# Fitting a nanobody to a TerB family protein

How does a binder hold a surface where greasy side chains lie among amides and acids? It must cover the nonpolar parts without stranding polar groups that were well served by water. That is the problem at this largely helical site on a TerB family tellurite resistance protein from Flavobacteriaceae.

The target sequence, possibly a single domain: MSEYLKYNISFYQNLGKLFYAIAAADKVVKAEELTKLQELIENDLLTSHIVNAESKADAQNAIINTFVWLDNDNEYNAEACYNSFVSFLDENRALFSNEINSVIMKIAGKISSSFSGQNKSELIMLAKLNLELKKQHAD

The starting nanobody: QVQLVESGGGLVQPGGRLRLSCAASGFSGIFLAWQWYRQSPGTERELVAAIRLLRGRIDYGDSVKGRFTISRDNAKTTVYLEMNSLKPEDTATYYCSAKRASKDYWGRGTQVTVSS

In silico complex, binder last:
């Protein structure tokens, strides 16, 4: 069975929130992390069977613009952005197949290790994310 | 295929002004940074100005600070270089560059000549 789902802009905006939370965990976001994020989006997320070819530019724009917007606004912290993503995940678990979850974990892990190695806050957040993505649908 | 095309170069007297433009085509997506470089014959290419998407950071080469201004059009894939108080030392071929992910794209350059 094909998991060919039509993801909307809100899905990609929430991925932007997640990736920002990982990059901003207990530190200032570095330019190298944004560069790595765009590379991973293009090479791993947008080449997956999940994203329609015609939606690729919109998907990248939604993720990157959300990430950059959150970094520009000092009122958003990493934990709040992470919790916002988890709320979206809980309400939309049907969108988070094993295939997309594997890509999400790969990107999150590579962002957190891209320049200076992982810190404790990033490792804790990645472990929490892995557990959240493994949860089953609520009854 | 991505193409960057510079325009706005030319001959100008010392103290004059020019505005360079660099337009991108052949792609869809976001560039994370734009740069202007210049090169005179017999010299190495030098950074003139850079503008980054993240926090809108701008950097200038020391020799152009206060005289040149880089900007971008958020609605278009175009970057500009406003050049004021031009000096003969600013004579060079000016190249536009853009970064997307880990790739650098370059224009073919536009000539700026500052002479009496």
């Amino acid at each position: 069975m094909s998991e060919y789902l039509k993801y909307n802009i809100s899905f990609y905006q929430n991925l932007g929130k997640l990736f920002y939370a990982i990059a901003a965990a207990d530190k200032v976001v570095k330019a190298e992390e944004l560069t790595k994020l765009q590379e991973l989006i293009e090479n791993d997320l947008l080449t997956s069977h999940i994203v329609n070819a015609e939606s690729k530019a919109d998907a990248q724009n939604a993720i990157i613009n959300t990430f950059v917007w959150l970094d520009n606004d000092n009122e958003y912290n990493a934990e709040a952005c992470y919790n916002s993503f988890v709320s979206f995940l809980d309400e939309n678990r049907a969108l988070f197949s094993n295939e997309i979850n594997s890509v999400i974990m790969k990107i999150a892990g590579k962002i957190s290790s891209s320049f200076s190695g992982q810190n404790k806050s990033e490792l804790i957040m990645l472990a929490k994310l892995n557990l959240e993505l493994k949860k089953q649908h609520a009854d | 295929q991505v193409q960057l095309v510079e325009s706005g170069g030319g001959l100008v007297q010392p103290g004059g002004r020019l505005r360079l433009s660099c337009a991108a085509s052949g792609f869809s997506g976001i560039f994370l940074a734009w740069q202007w470089y210049r090169q005179s014959p017999g010299t190495e290419r030098e950074l003139v100005a850079a503008i980054r998407l993240l926090r809108g950071r701008i950097d200038y080469g020391d020799s152009v600070k206060g005289r040149f201004t880089i900007s971008r059009d958020n609605a278009k894939t175009t970057v500009y270089l406003e050049m004021n108080s031009l000096k003969p030392e600013d004579t060079a071929t000016y190249y536009c560059s853009a970064k997307r992910a880990s790739k650098d794209y370059w224009g073919r350059g536009t000539q700026v000549t500052v002479s009496s």

Numbering runs sequentially along each chain, rather than by an antibody scheme. Nothing here is measured in a lab: every structure is computed, and every outcome is a prediction from the modelled interface.

At the start, the binder's CDR1 loop lies against the target's helices, CDR2 reaches toward the loop bearing target Val29, and CDR3 faces target Gln38, Glu39 and Glu42. Each step mutates the parent sequence, meaning the best design so far.

## G29N and L32F

Would G29N with L32F tighten or loosen the grip on the target? Loosen it greatly, the prediction says.

In the parent's CDR1, Gly29 grazes target Gln60 and Asn61, while Leu32 nestles against target Leu34, Thr35 and Gln38. The variant has no reliable placement on the target. Both replacements add bulk, so crowding is plausible, but either could be responsible.

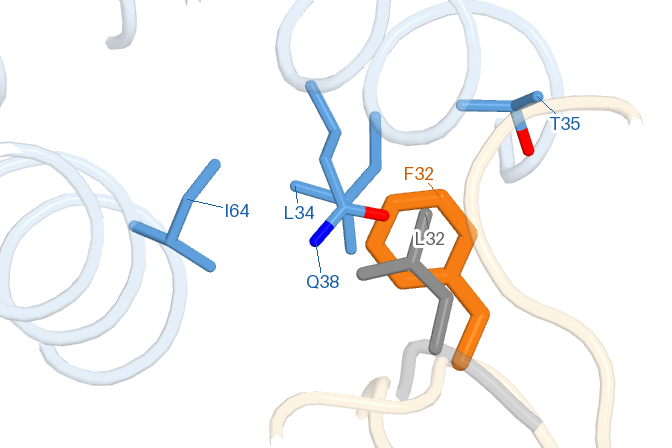
L32F beside target Leu34, Thr35, Gln38 and Ile64, with the old side chain gray, the new one orange and target residues blue. Throughout, dashed lines are the polar contacts of just the one model drawn; only those that persist from model to model count as bonds in the text.

## G29R and R100K

After G29R and R100K, does the binder bind more or less avidly? Less avidly, by prediction.

Arg29 finds no lasting partner where glycine brushed the target. In CDR3, Lys100 keeps the salt bridge that arginine made with target Glu42, but binder Ser102 loses its hydrogen bond to target Glu39. This step alone cannot divide the blame.

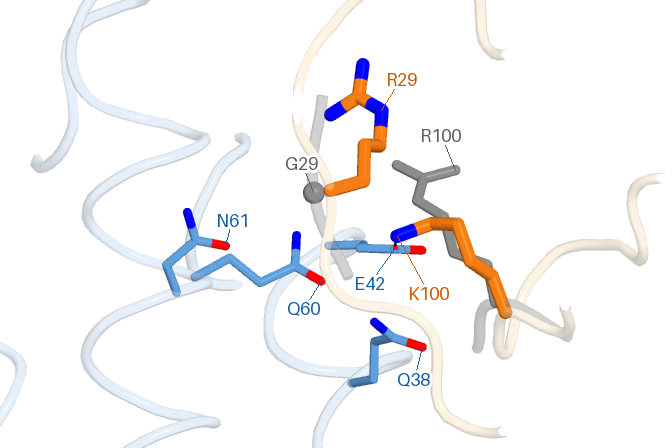
R100K and G29R with target Gln38, Glu42, Gln60 and Asn61.

## I30L and L53N

Is the variant carrying I30L and L53N likely to gain or lose affinity? It is predicted to lose a great deal.

Binder Ile30 normally rests on target Asn61 and Ile64, with its backbone hydrogen-bonded to target Gln38. Leu53, in CDR2, covers target Val68. No dependable complex emerges after the mutations. Leucine shifts a branch point and asparagine offers an amide to a nonpolar partner, so either could spoil the fit.

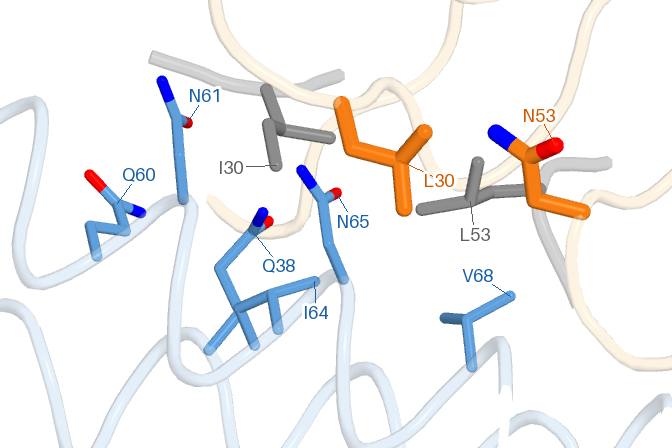
I30L and L53N near target Gln38, Asn61, Ile64 and Val68.

## S28P and L53F

Would S28P with L53F strengthen or weaken the hold? Weaken it, in the model.

In CDR1, Ser28 only skims target Ala57, whereas Pro28 packs against it and makes a backbone hydrogen bond to target Asn61. Phe53 reaches target Ile64 as well as Val68, and binder Arg100 gains a hydrogen bond to target Gln60. These richer contacts do not explain the decline.

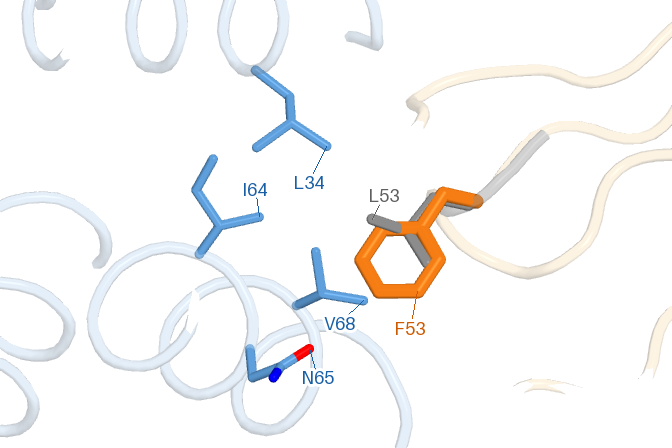
L53F among target Leu34, Ile64, Asn65 and Val68.

## R100K

With R100K alone, is binding more or less avid? Apparently neither; predicted binding looks unchanged.

Lysine preserves the salt bridge to target Glu42, suggesting that positive charge matters more here than arginine's particular shape. It also points to G29R, alone or in combination, as the trouble in the earlier pair. The parent sequence keeps Arg100.

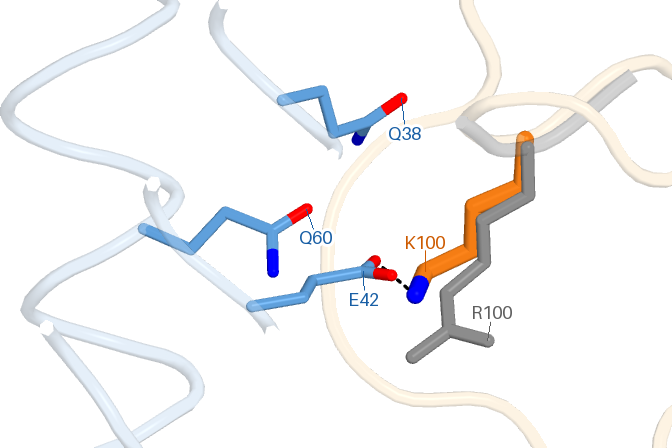
R100K with target Gln38, Glu42 and Gln60.

## S28D

Should we expect S28D to gain or lose affinity? To gain it, the calculation says.

Serine brushed target Ala57; aspartate brushes both Ala57 and Asn61. A small polar residue seems reasonable at this rim, where water can still reach it, but such faint contacts hardly explain the improvement. The gain does belong to this single mutation, and Asp28 joins the parent sequence.

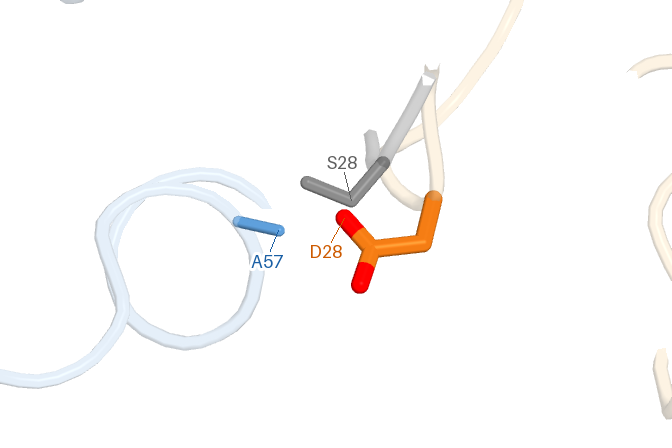
S28D beside target Ala57.

## L53F and K99R

Do L53F and K99R tighten or loosen the grip? The modelled grip loosens.

Phe53 again extends from target Val68 to Ile64, but now its neighbor, Leu54, loses its packing against target Val29. In CDR3, Arg99 grazes target Thr35 just as lysine did. Perhaps the ring displaces CDR2. Both variants containing Phe53 fall behind, although neither tests it alone.

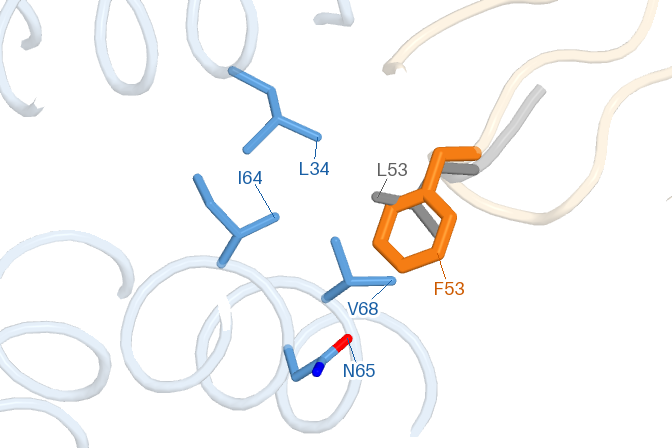
L53F with target Leu34, Ile64, Asn65 and Val68.

## G29I and L32E

After G29I and L32E, does the binder hold on more or less avidly? Far less avidly, it is predicted.

The model cannot settle on a bound arrangement. Gly29, now lightly touching target Ala57 and Asn61 in the parent, gives way to a branched residue that may restrict the loop. Glutamate would put a charge where Leu32 meets target Leu34, Thr35 and Gln38, and shedding water there could be costly.

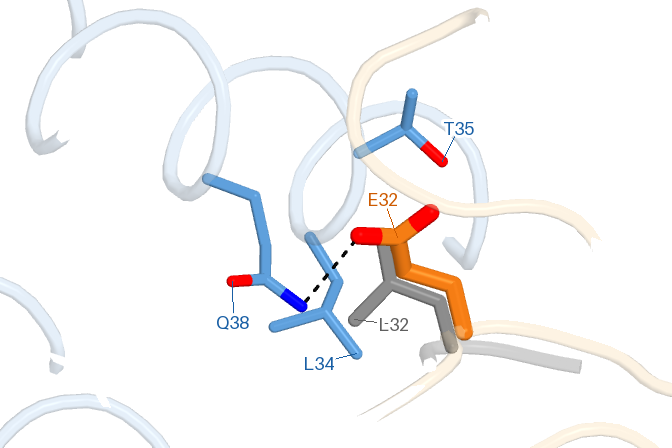
L32E beside target Leu34, Thr35 and Gln38.

## A101L and S102Y

Is affinity likely to rise or fall with A101L and S102Y? A steep fall is predicted.

In the parent's CDR3, Ala101 lies against target Gln38 and Glu39, with a backbone hydrogen bond to Gln38, and Ser102 hydrogen-bonds to Glu39. The variant yields no trustworthy docking. Small residues probably let this loop approach the helix closely, and larger ones may hold it away.

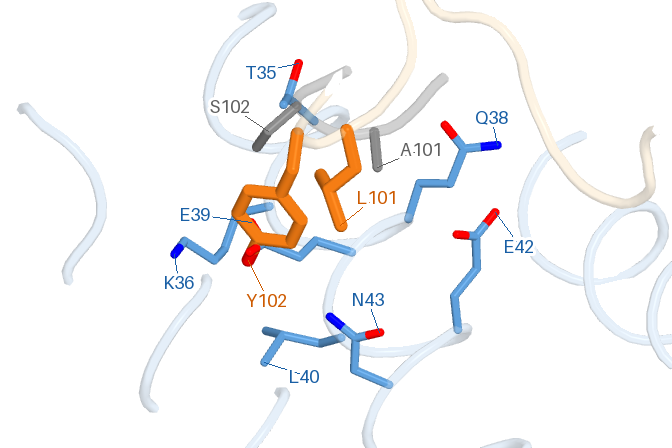
A101L and S102Y, laid onto the earlier design's pose, near target Thr35, Gln38, Glu39 and Glu42.

## G29S and I30Y

Would G29S with I30Y make the grip firmer or looser? Much looser, by computation.

Ser29 adds a light touch on target Gln60. Tyr30 retains the parent's backbone hydrogen bonds to target Gln38 and Asn61 and its packing on Asn61 and Ile64, while adding packing and a hydrogen bond to target Asn65. Across the interface, however, binder Ser102 loses its bond to target Glu39. A gain in one loop may disturb another, though the contacts leave so large a drop unexplained.

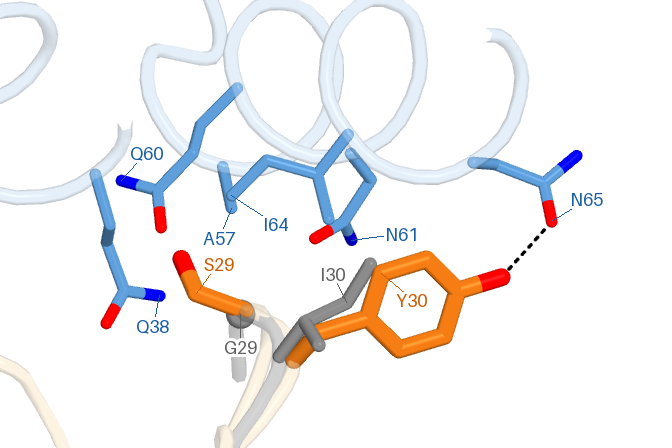
I30Y and G29S with target Gln38, Ala57, Asn61, Ile64 and Asn65.

## R55S and A101Y

Following R55S and A101Y, is binding more or less avid? Much less avid, the model suggests.

Arg55, in CDR2, normally lies along target Asp71, forms a salt bridge with it and hydrogen-bonds to the backbone of target Val29. Serine has neither that reach nor that charge. Tyrosine, meanwhile, needs room where Ala101 sits snugly on target Gln38 and Glu39. With no credible bound structure, both explanations remain inferences.

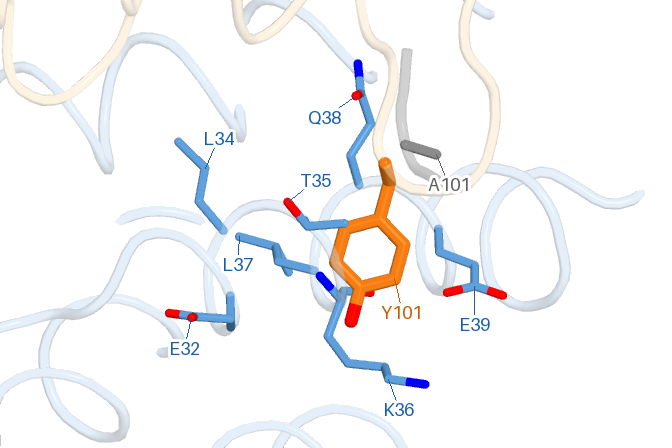
A101Y, laid onto the earlier design's pose, near target Thr35, Gln38 and Glu39.

## I30F and L32M

Are I30F and L32M likely to add affinity or cost it? They are predicted to cost it heavily.

Both replacements stay hydrophobic, yet the binder finds no convincing position. Ile30 against target Asn61 and Ile64, and Leu32 against target Leu34, Thr35 and Gln38, may depend on shape as much as greasiness. A flat ring and a flexible thioether fill space differently from those branched chains.

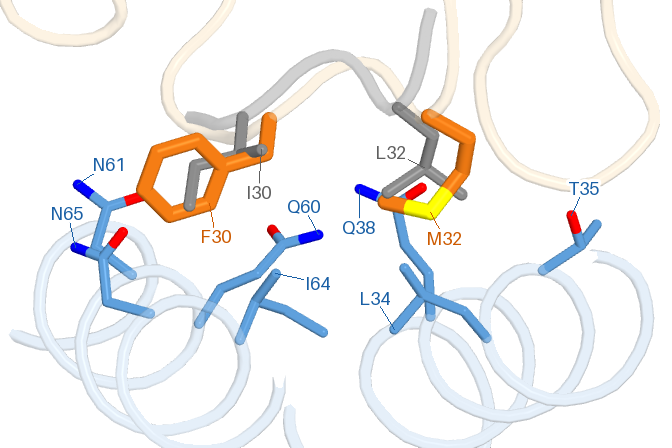
I30F and L32M among target Leu34, Thr35, Gln38, Asn61 and Ile64.

## G29A and L32F

Would G29A with L32F tighten or loosen the hold? The prediction is a severe loosening.

Again the placement is uncertain. Alanine adds only a methyl near target Ala57 and Asn61, which casts suspicion on the ring replacing Leu32 beside target Leu34, Thr35 and Gln38. But glycine can adopt backbone angles that even alanine resists, so we cannot acquit position 29.

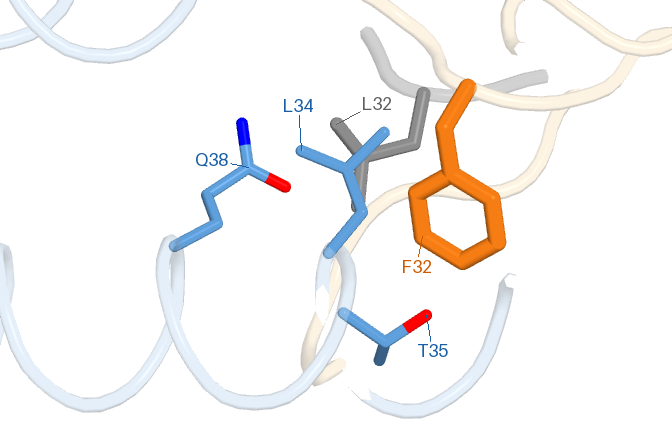
L32F next to target Leu34, Thr35 and Gln38.

## R57E and D104F

After R57E and D104F, does the binder bind more or less avidly? More avidly, by prediction.

Neither position 57 in CDR2 nor 104 in CDR3 touches the target consistently, before or after. What appears is a hydrogen bond from binder Lys99 to target Thr35. Removing the nearby Asp104 might free that lysine, or the loops might settle differently, but neither mutation can claim the credit alone. Both enter the parent sequence.

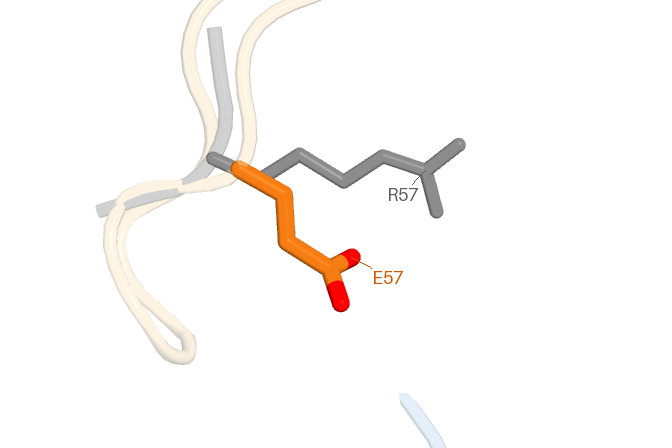
R57E, with no target residue close enough to be drawn.

## R55G and I58L

Is the variant with R55G and I58L likely to gain or lose affinity? The model expects a loss.

Gly55 merely brushes target Asp71 and Asn72, giving up arginine's salt bridge and packing with Asp71 and its hydrogen bond to the target Val29 backbone. Position 58, also in CDR2, has no stable contact as either isoleucine or leucine. The missing arginine is the likelier cause, although it is not isolated.

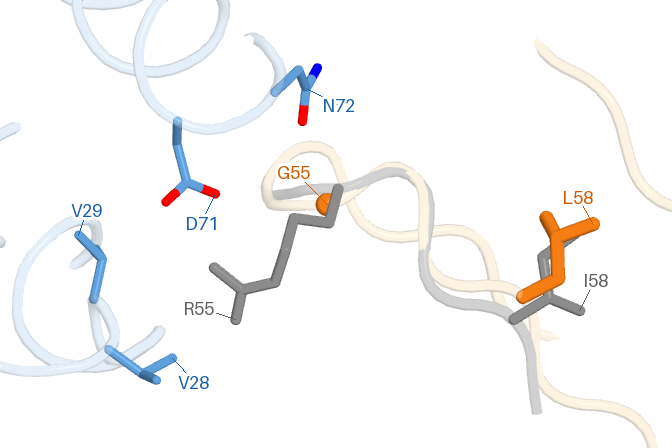
R55G and I58L with target Val28, Val29, Asp71 and Asn72.

## What the predictions favor

The best design carries S28D, R57E and D104F. It is predicted to bind far better than the start, with a confidently modelled interface.

Its sequence: QVQLVESGGGLVQPGGRLRLSCAASGFDGIFLAWQWYRQSPGTERELVAAIRLLRGEIDYGDSVKGRFTISRDNAKTTVYLEMNSLKPEDTATYYCSAKRASKFYWGRGTQVTVSS

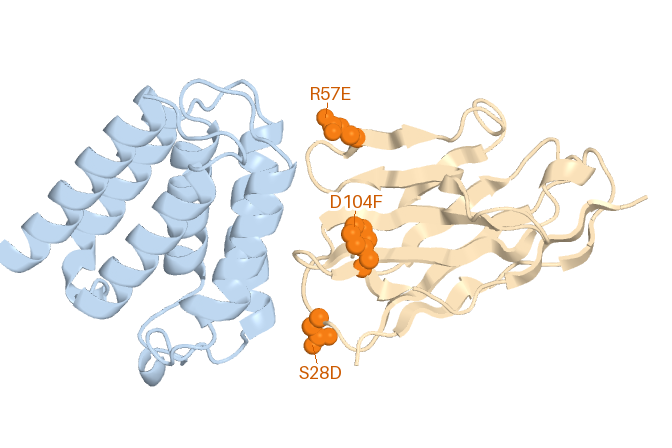
The final complex, with the target pale blue, the binder pale orange and the side chains that differ from the start as orange spheres.

The predictions favor a core of branched, nonpolar binder residues: Ile30 on target Asn61 and Ile64, Leu32 on Leu34, Thr35 and Gln38, Leu53 on Val68, and Leu54 on Val29, Leu34 and Asp71. The backbones of binder Ile30 and the small Ala101 both hydrogen-bond to target Gln38.

Around that core, they favor positive charges facing the target's acids: Arg55 for Asp71, and arginine or lysine at 100 for Glu42. At the rim, binder Asp28 now bonds through its backbone to target Asn61, and Lys99 bonds to target Thr35. Away from direct contact, Glu57 and Phe104 are favored as a pair.

They discourage replacing binder Gly29, shortening Arg55, putting rings at 30, 32 or 53, introducing polar groups into the core, and enlarging 101 and 102. These cautions come from paired mutations, so each is provisional. On this target, the predictions reward preserving the close fit and adjusting its surroundings more than adding bulk for extra contacts.